An aspartate on one helix of the target, flanked by an exposed methionine and isoleucine, places a negative charge amid the hydrophobic side chains of this binding site. The target is an Rrf2 family transcriptional regulator from the FCB group, and the binder is a 116-residue nanobody. All structures and effects on binding are computed, with each outcome reflecting how a predicted interface is rated rather than any measurement.

Target sequence: MPSPVSIPESVSLAVHALVRMAAERDSVLKLGDLMVRPGSMDHLSKVMQKLVAAGMVSSRRGRSGGFLLAVDPSDIRLMDVWIALEGTFQSAVCPFAGRGCSMRECVFGTVASDAAHLIGDYFSRTTVADLAGLFMGKGN

Starting nanobody: EVQLVESGGGQVETGGSLRLSCQASGSISKIEYTAWFRQRPGKEREFVATIFRDGDFTTYGSSVKGRFTISRDNAKSTVYLQMNSLKPEDTAVYYCYAYGTGGRSWGQGTQVTVSS

The predicted pose of the binder on its target:
């Protein structure tokens, strides 16, 4: 059953990984440590590469290698993560993208735009640091 | 890289208005959104408003919604923050922020002081 709200898997994986790294700031974490669920390793690897390219994460090589934050988690906004992974934030939720619609007003009123505003507001105001306390570690 | 310069800060009485400007230069075509943040005395920076490159999509922090309006003039590469019905709680350094495929940039900040 499709959900009316969809956050891209790439963004979800990135935010979970960044929050984990912020919660364990003193540790270099391996890709396996950042897994939130089985079967996502290849996707997470690509996500981490994009976060490195965006300057949010540093990677270290070798047996003691892994990932650590490249910047203060209070400087990483969730909207910046979205853009680093997806390139843009889609504020238009119309299937016609404003082209080809013959209606004088949108038949859905403002509900789609209102939903985009809610997501945009949250992602714009929220940093990785704000969320670091939500990670309780394994076994909690 | 993108450089951001804020202006328009100053002192105003409660209930007054100010308009802040943030002029961008450099790789401005890579900006996906521009935002205003503020840092009140003794507090961490907090979100004020965002305007996205496409469609004039805007978002606002709850404490300023209905009083502040973010807008832009693409010909001048400038983003504005119109601040109405100002309160002493709005006293802060206001920072312009931009993010996109070219990375992040912060301005140096402009002081807004709202007196009783």
């Amino acid at each position: 059953m499709p959900s009316p709200v969809s956050i891209p898997e790439s963004v979800s994986l990135a935010v979970h990984a960044l929050v984990r790294m912020a919660a364990e700031r003193d540790s270099v974490l391996k890709l396996g440590d950042l897994m939130v669920r089985p079967g996502s390793m290849d996707h997470l690897s690509k996500v981490m590469q994009k976060l490195v390219a965006a300057g949010m994460v540093s990677s270290r090589r070798g047996r003691s290698g892994g990932f650590l934050l490249a910047v203060d988690p209070s400087d990483i906004r969730l909207m910046d993560v979205w853009i680093a992974l997806e390139g843009t934030f889609q504020s238009a939720v119309c299937p016609f993208a404003g082209r080809g619609c013959s209606m004088r007003e949108c038949v859905f009123g403002t509900v789609a735009s209102d939903a985009a505003h809610l997501i945009g507001d949250y992602f714009s105001r929220t940093t990785v640091a704000d969320l670091a306390g939500l990670f309780m570690g394994k076994g909690n | 890289e993108v450089q951001l310069v804020e202006s328009g800060g100053g002192q105003v009485e409660t209930g007054g208005s100010l308009r802040l400007s943030c002029q961008a230069s450099g790789s401005i075509s890579k900006i996906e959104y521009t935002a205003w943040f503020r840092q009140r005395p003794g507090k961490e920076r907090e979100f004020v408003a965002t305007i996205f490159r496409d469609g004039d999509f805007t978002t606002y922090g709850s404490s300023v919604k209905g009083r502040f309006t973010i807008s832009r003039d693409n010909a001048k590469s400038t983003v504005y923050l119109q601040m109405n019905s100002l309160k002493p709680e709005d006293t802060a350094v206001y920072y312009c922020y931009a993010y996109g495929t070219g990375g992040r940039s912060w301005g140096q900040g402009t002081q807004v002081t709202v007196s009783s």

Numbering is sequential along each chain and follows no antibody scheme. In the starting model, that aspartate, target D80, accepts hydrogen bonds from binder Y33 in CDR1 and Y97 in CDR3. CDR2 reaches the target loop around F89 and the helix carrying H117, while framework residues F37 and F47 rest against target R77 and S124/R125, respectively. Each variant is built on the current lead, initially this starting design.

F52N/Y97W/R104K alters the binder's F52, which lies against target M79 and F89, along with Y97, bonded to target D80, and R104, bonded to the backbone of target D75. The variant is predicted to bind far worse and cannot be placed reliably on the target. Loss of the tyrosine hydroxyl or of hydrophobic contact could contribute, but the mutations cannot be separated.

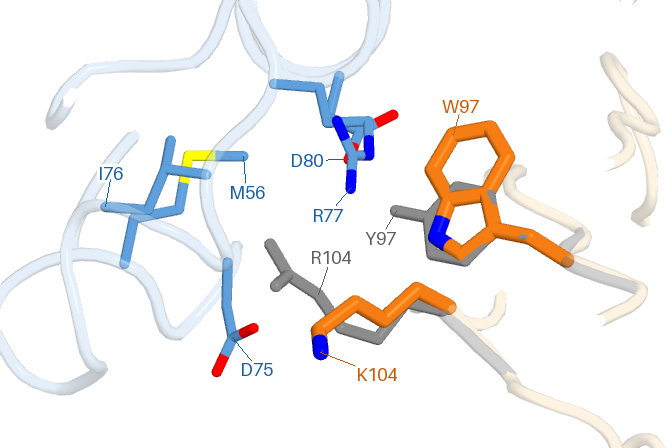
R104K and Y97W overlaid on the earlier pose near target D75, R77 and D80, with old side chains gray, new ones orange and target residues blue. The close-ups each come from a single predicted structure, whose polar contacts are dashed; the discussion ignores those that don't recur across predictions.

D54E/G55N/Y99F changes two CDR2 residues, D54, which grazes target S91, and G55, which has no stable contact, plus Y99 in CDR3, which rests on target D80 and I83. This variant is predicted to bind better and becomes the current lead. Binder E54 makes no lasting contact, N55 brushes target T88, F89 and S91, and F99 adds target M56 to the tyrosine's contacts. A ring without a hydroxyl may suit that methionine better, although the CDR2 mutations could share the credit.

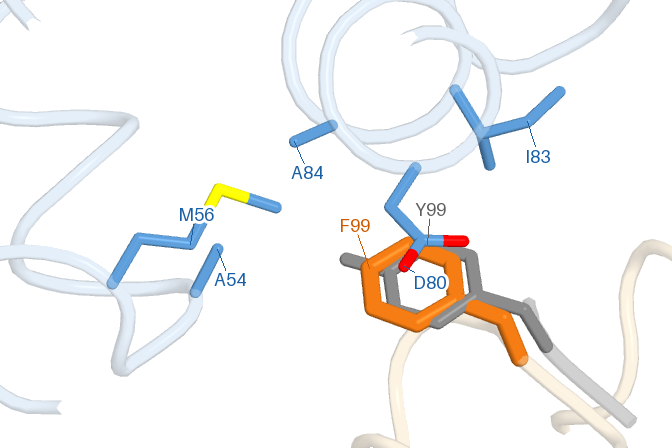
Y99F beside target M56, D80, I83 and A84.

In Y33F/T50R/F99Y, position 99 returns to tyrosine. Binder Y33 touches target M79 and I83 besides bonding to D80, and binder T50 hydrogen-bonds to target S124. Predicted binding is far worse, with no dependable pose. Removing two hydrogen-bonding hydroxyls while introducing a bulky arginine is a plausible cause.

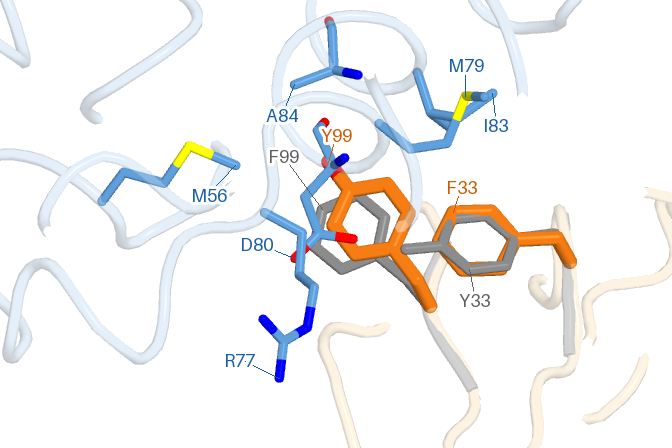
F99Y and Y33F overlaid on the earlier pose near target M56, M79, D80 and I83.

F52Y/F57P replaces two CDR2 rings: F52 contacts target M79, I83 and F89, and F57 spans target F89, S91, A116, H117 and G120. The pair is predicted to bind far worse, and its placement is uncertain. Proline probably cannot cover the surface between the target's loop and helix, and it may also distort the binder backbone.

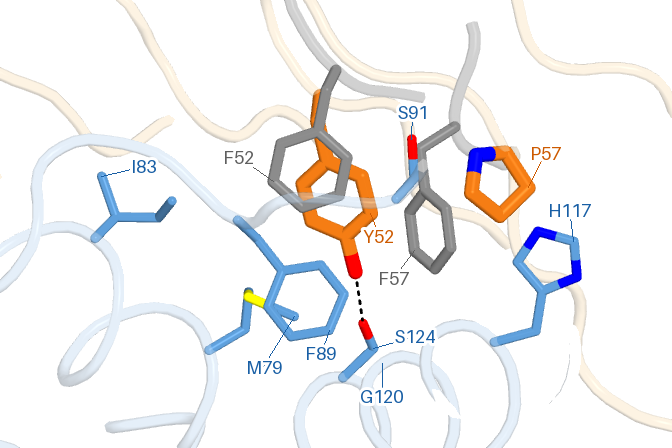
F57P and F52Y with target M79, F89, S91 and H117.

T58D/T59R acts where CDR2 meets that helix. The backbone of binder T58 hydrogen-bonds to target H117, and T59 sits against target G120 and D121. The variant is predicted to bind much worse, and no reliable complex emerges. Although arginine could in principle pair with D121, the close approach at G120 may leave room only for a small side chain.

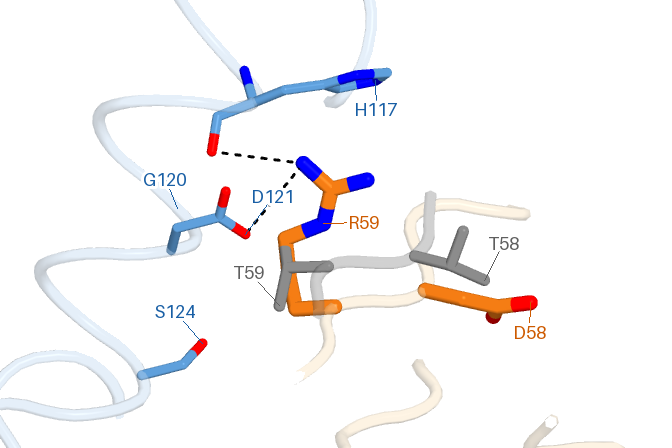
T59R and T58D beside target H117, G120, D121 and S124.

E32Y/F57M exchanges the CDR1 glutamate that touches target I83 and the CDR2 ring lying between target F89 and H117. The prediction is for far worse binding, without a trustworthy pose. Flexible methionine may be a poor substitute for a flat ring, though the added bulk at binder position 32 could also matter.

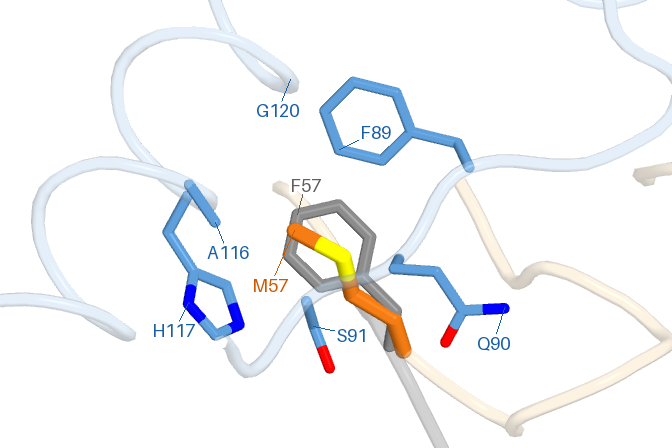
F57M among target F89, S91, A116 and H117.

F52W/T59K enlarges the binder ring facing target M79, I83 and F89, and puts a positive charge in place of the threonine on target G120 and D121. This variant is predicted to bind far worse and adopts a different pose. There, binder W52 contacts target F89, S91, H117 and G120 and hydrogen-bonds to D121, while K59 lies near the like charge of target R125. The shift suggests that the original arrangement cannot accommodate one or both larger residues.

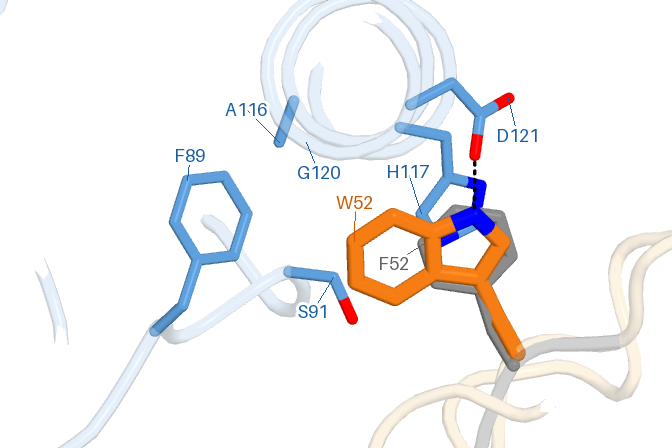
F52W near target F89, H117 and D121, with the old binder overlaid on the new pose.

F57N/F99H makes two binder phenylalanines polar, one lying across target F89 and H117, the other on target M56, D80 and I83. Binding is predicted to be far worse, and the model gives no credible placement. A likely reason is the simultaneous loss of hydrophobic cover on both sides of the site.

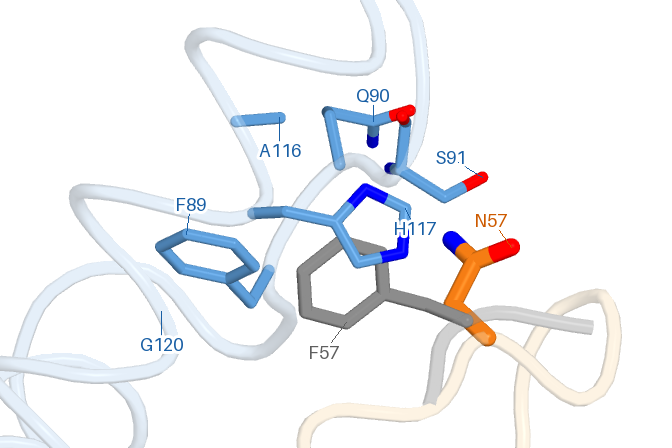
F57N overlaid on the earlier pose near target F89, S91, A116 and H117.

F52H/Y97F puts a polar ring at the binder position facing target M79, I83 and F89, and removes the Y97 hydroxyl that bonds to target D80. The variant is predicted to bind far worse. The nanobody docks differently, leaving H52 without a steady partner and F97 against target A53. The lost bond to D80 may help set the orientation, but the histidine's share is unresolved.

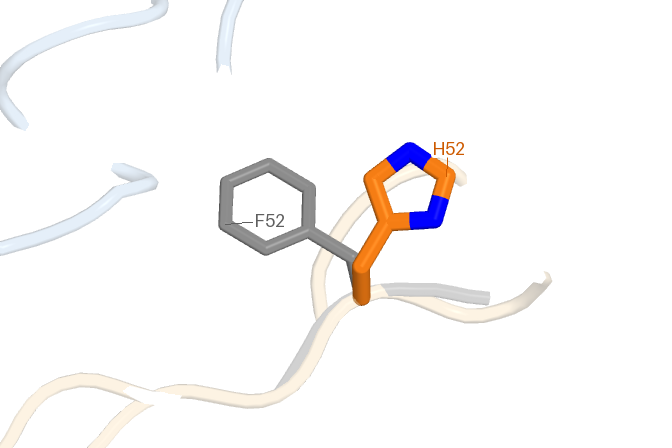
F52H with the old binder overlaid on the new pose and no target residue near enough to draw.

Y33W/F99Y enlarges two binder rings that both meet target D80 and I83, with Y33 also touching target M79 and F99 target M56. The combination is predicted to bind far worse. Binder W33 retains M79 and the bond to D80 but trades target I83 for S124, while Y99 keeps the phenylalanine's partners. Reduced cover of I83 and the restored hydroxyl may both cost something, yet these modest changes do not explain so large a drop.

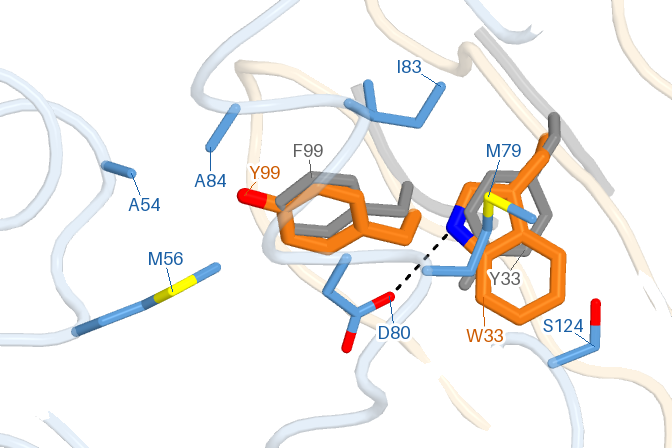
Y33W and F99Y with target M56, M79, D80, I83 and S124.

Y33F/N55D removes the hydroxyl linking binder Y33 to target D80 and adds a negative charge where N55 lightly touches target T88, F89 and S91. Predicted binding is much worse, and the pose is unresolved. Since phenylalanine preserves the ring, the missing hydrogen bond is a reasonable suspect, alongside the new charge.

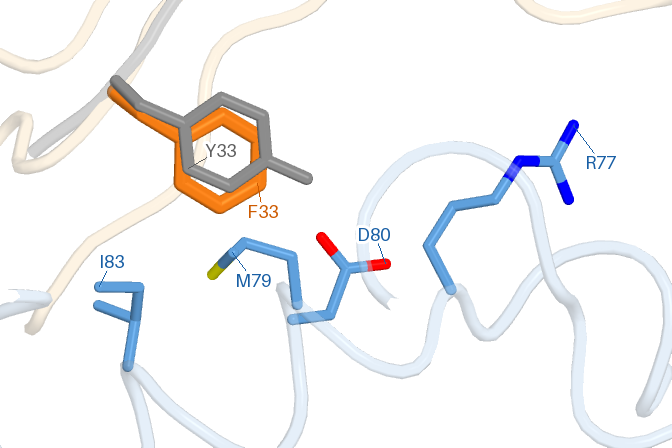
Y33F beside target R77, M79, D80 and I83.

Y33D/F99M/R104K changes three binder residues around target D80: Y33 donates a hydrogen bond, F99 lies against it, and R104 forms a salt bridge in the current lead while also bonding to the target D75 backbone. The variant is predicted to bind far worse, with no convincing pose. An aspartate at position 33 would probably repel D80, and lysine may not reproduce both of arginine's interactions.

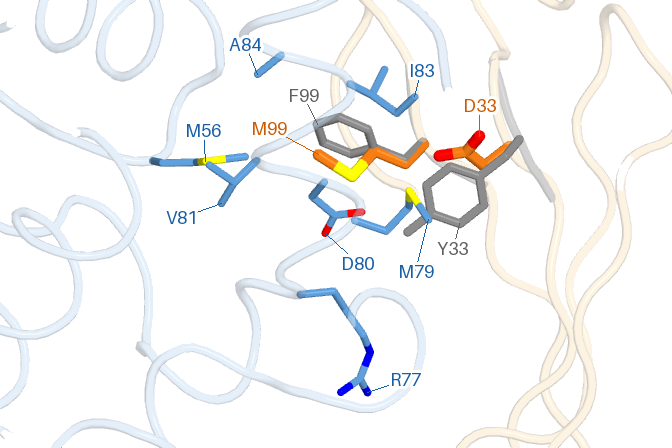
F99M and Y33D overlaid on the earlier pose near target M56, M79, D80 and I83.

Within CDR3, Y97W/F99L replaces the tyrosine bonded to target D80 and the ring on target M56, D80 and I83. These mutations give far worse predicted binding and no reliable geometry. Tryptophan can donate a hydrogen bond, but probably not from where the tyrosine hydroxyl sits, and leucine offers less flat surface than phenylalanine.

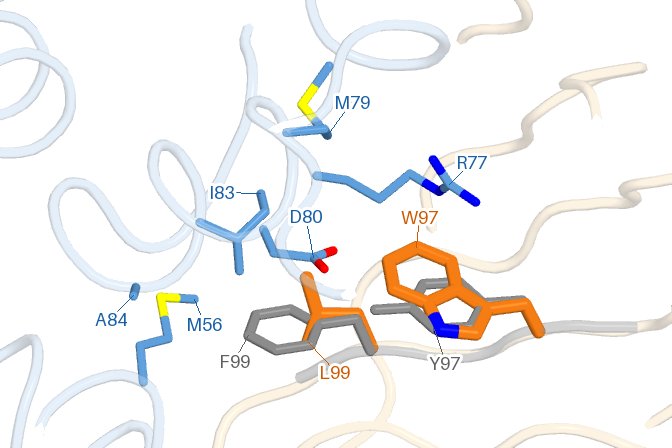
F99L and Y97W overlaid on the earlier pose near target M56, R77, D80 and I83.

F57Y/Y97W combines the same replacement beside target D80 with a hydroxyl on the binder ring between target F89 and H117. The variant is predicted to bind far worse, and its contacts cannot be assigned with confidence. Every variant carrying Y97W has fared this way, so the result says little about F57Y alone.

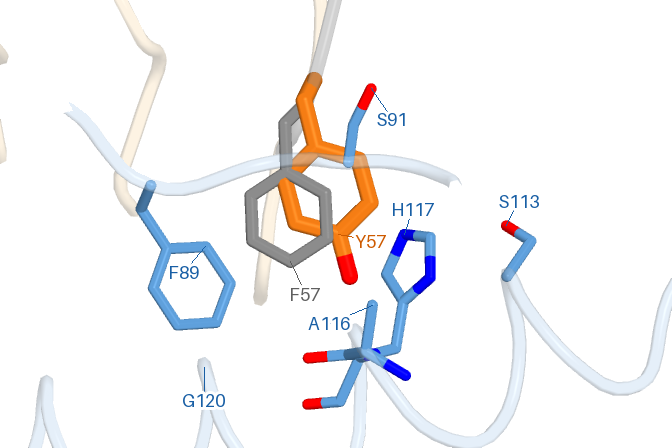
F57Y overlaid on the earlier pose near target F89, S91, S113 and H117.

F52L/F99I swaps aromatic for branched aliphatic side chains at binder F52, on target M79, I83 and F89, and F99, on target M56, D80 and I83. Computed binding is far worse, with no settled pose. Hydrophobic character alone appears insufficient at one or both positions, where shape may also count.

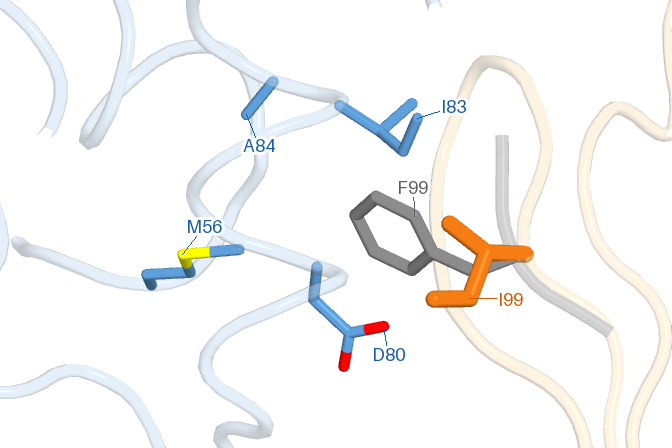
F99I overlaid on the earlier pose near target M56, D80, I83 and A84.

I28V/N55D shortens a CDR1 residue with no consistent target contact and charges the asparagine that skims target T88, F89 and S91. This variant is predicted to bind worse, even though binder D55 gains a hydrogen bond to target S91. Stripping water from a carboxylate may cost more than that bond returns. The drop is smaller than with Y33F/N55D, which suggests that losing the Y33 hydroxyl carries its own penalty.

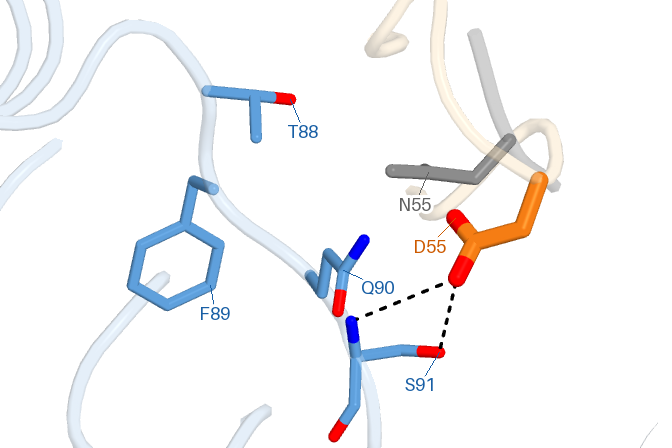
N55D beside target T88, F89, Q90 and S91.

F52V/G102R shrinks the binder residue on target M79, I83 and F89, and replaces a CDR3 glycine that has no stable contact. The variant is predicted to bind better and becomes the current lead. Binder V52 only grazes target T88 and F89, and R102 finds no steady partner. Elsewhere, binder E54 now touches and hydrogen-bonds to target T88, and T59 gains a bond to the backbone of target H117. The compact valine may let CDR2 settle more favorably, although an indirect contribution from R102 cannot be excluded.

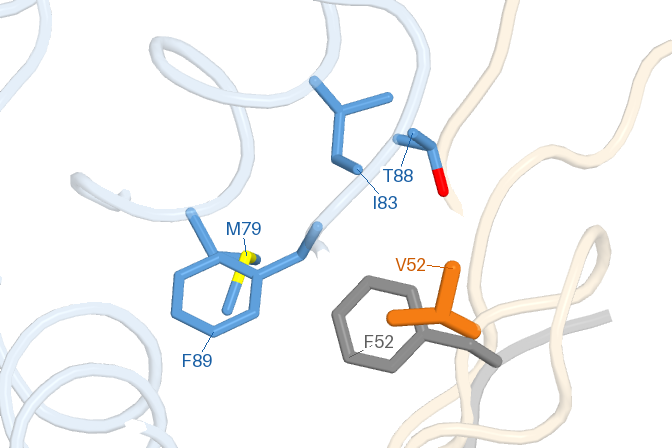
F52V with target M79, I83, T88 and F89.

Y33R/T59F replaces the binder tyrosine on target M79, D80 and I83, and the threonine that sits against target G120 while bonding to the H117 backbone and to D121. The variant is predicted to bind far worse and has no dependable placement. Phenylalanine cannot make threonine's side-chain hydrogen bonds and may crowd the helix, while arginine, despite complementing D80 in charge, may fit the hydrophobic patch poorly.

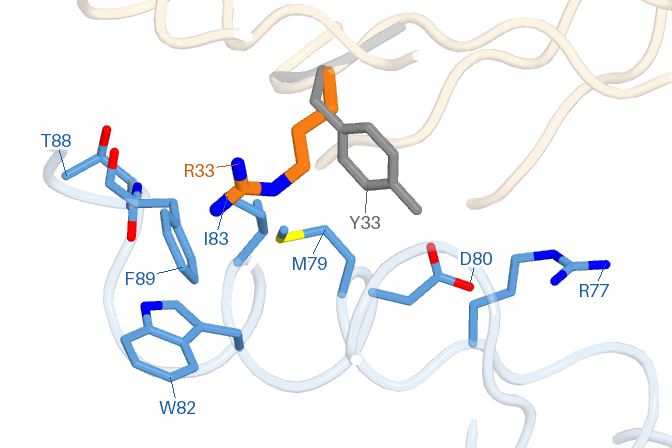
Y33R overlaid on the earlier pose near target M79, D80, I83 and F89.

The best design overall carries F52V/D54E/G55N/Y99F/G102R. It is predicted to bind far better than the starting nanobody, and its interface is modelled with moderate confidence.

Final nanobody: EVQLVESGGGQVETGGSLRLSCQASGSISKIEYTAWFRQRPGKEREFVATIVRENDFTTYGSSVKGRFTISRDNAKSTVYLQMNSLKPEDTAVYYCYAFGTRGRSWGQGTQVTVSS

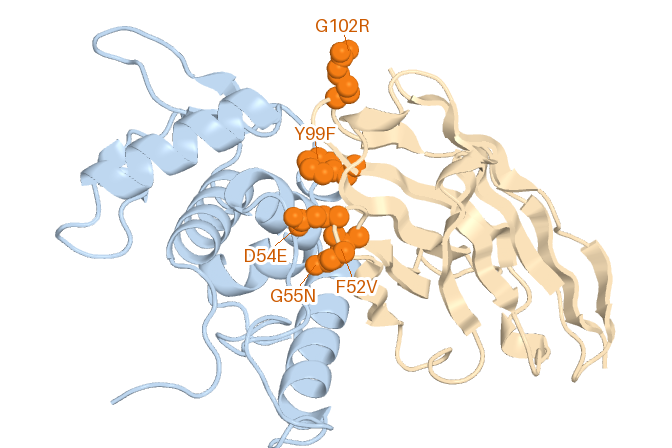
The whole final complex, with the target pale blue, the binder pale orange and side chains that differ from the start as orange spheres.

The predictions favor a binder that satisfies target D80 while covering the hydrophobic residues around it. Binder Y33 and Y97 supply hydroxyls to that aspartate, and R104 adds a salt bridge and a bond to the target D75 backbone. The Y33 ring covers target M79 and I83, while binder F99 covers target M56, I83 and A84. Framework F37 and F47 extend the interface to target R77 and to D121, S124 and R125, though neither is varied here.

In CDR2, the favored arrangement has a phenylalanine at 57 between target F89 and H117, and small threonines at 50, 58 and 59 bonding along the target helix from H117 to S124. A compact valine at 52 accompanies hydrogen bonds from binder E54 to target T88 and from N55 to the target F89 backbone.

The predictions disfavor replacing binder Y33, Y97, F57 or F99, placing large side chains at 50 or 59, enlarging the ring at 52, or putting a negative charge at 55. Because every variant combines mutations, these preferences are inferences from combinations and are strongest where a pattern recurs.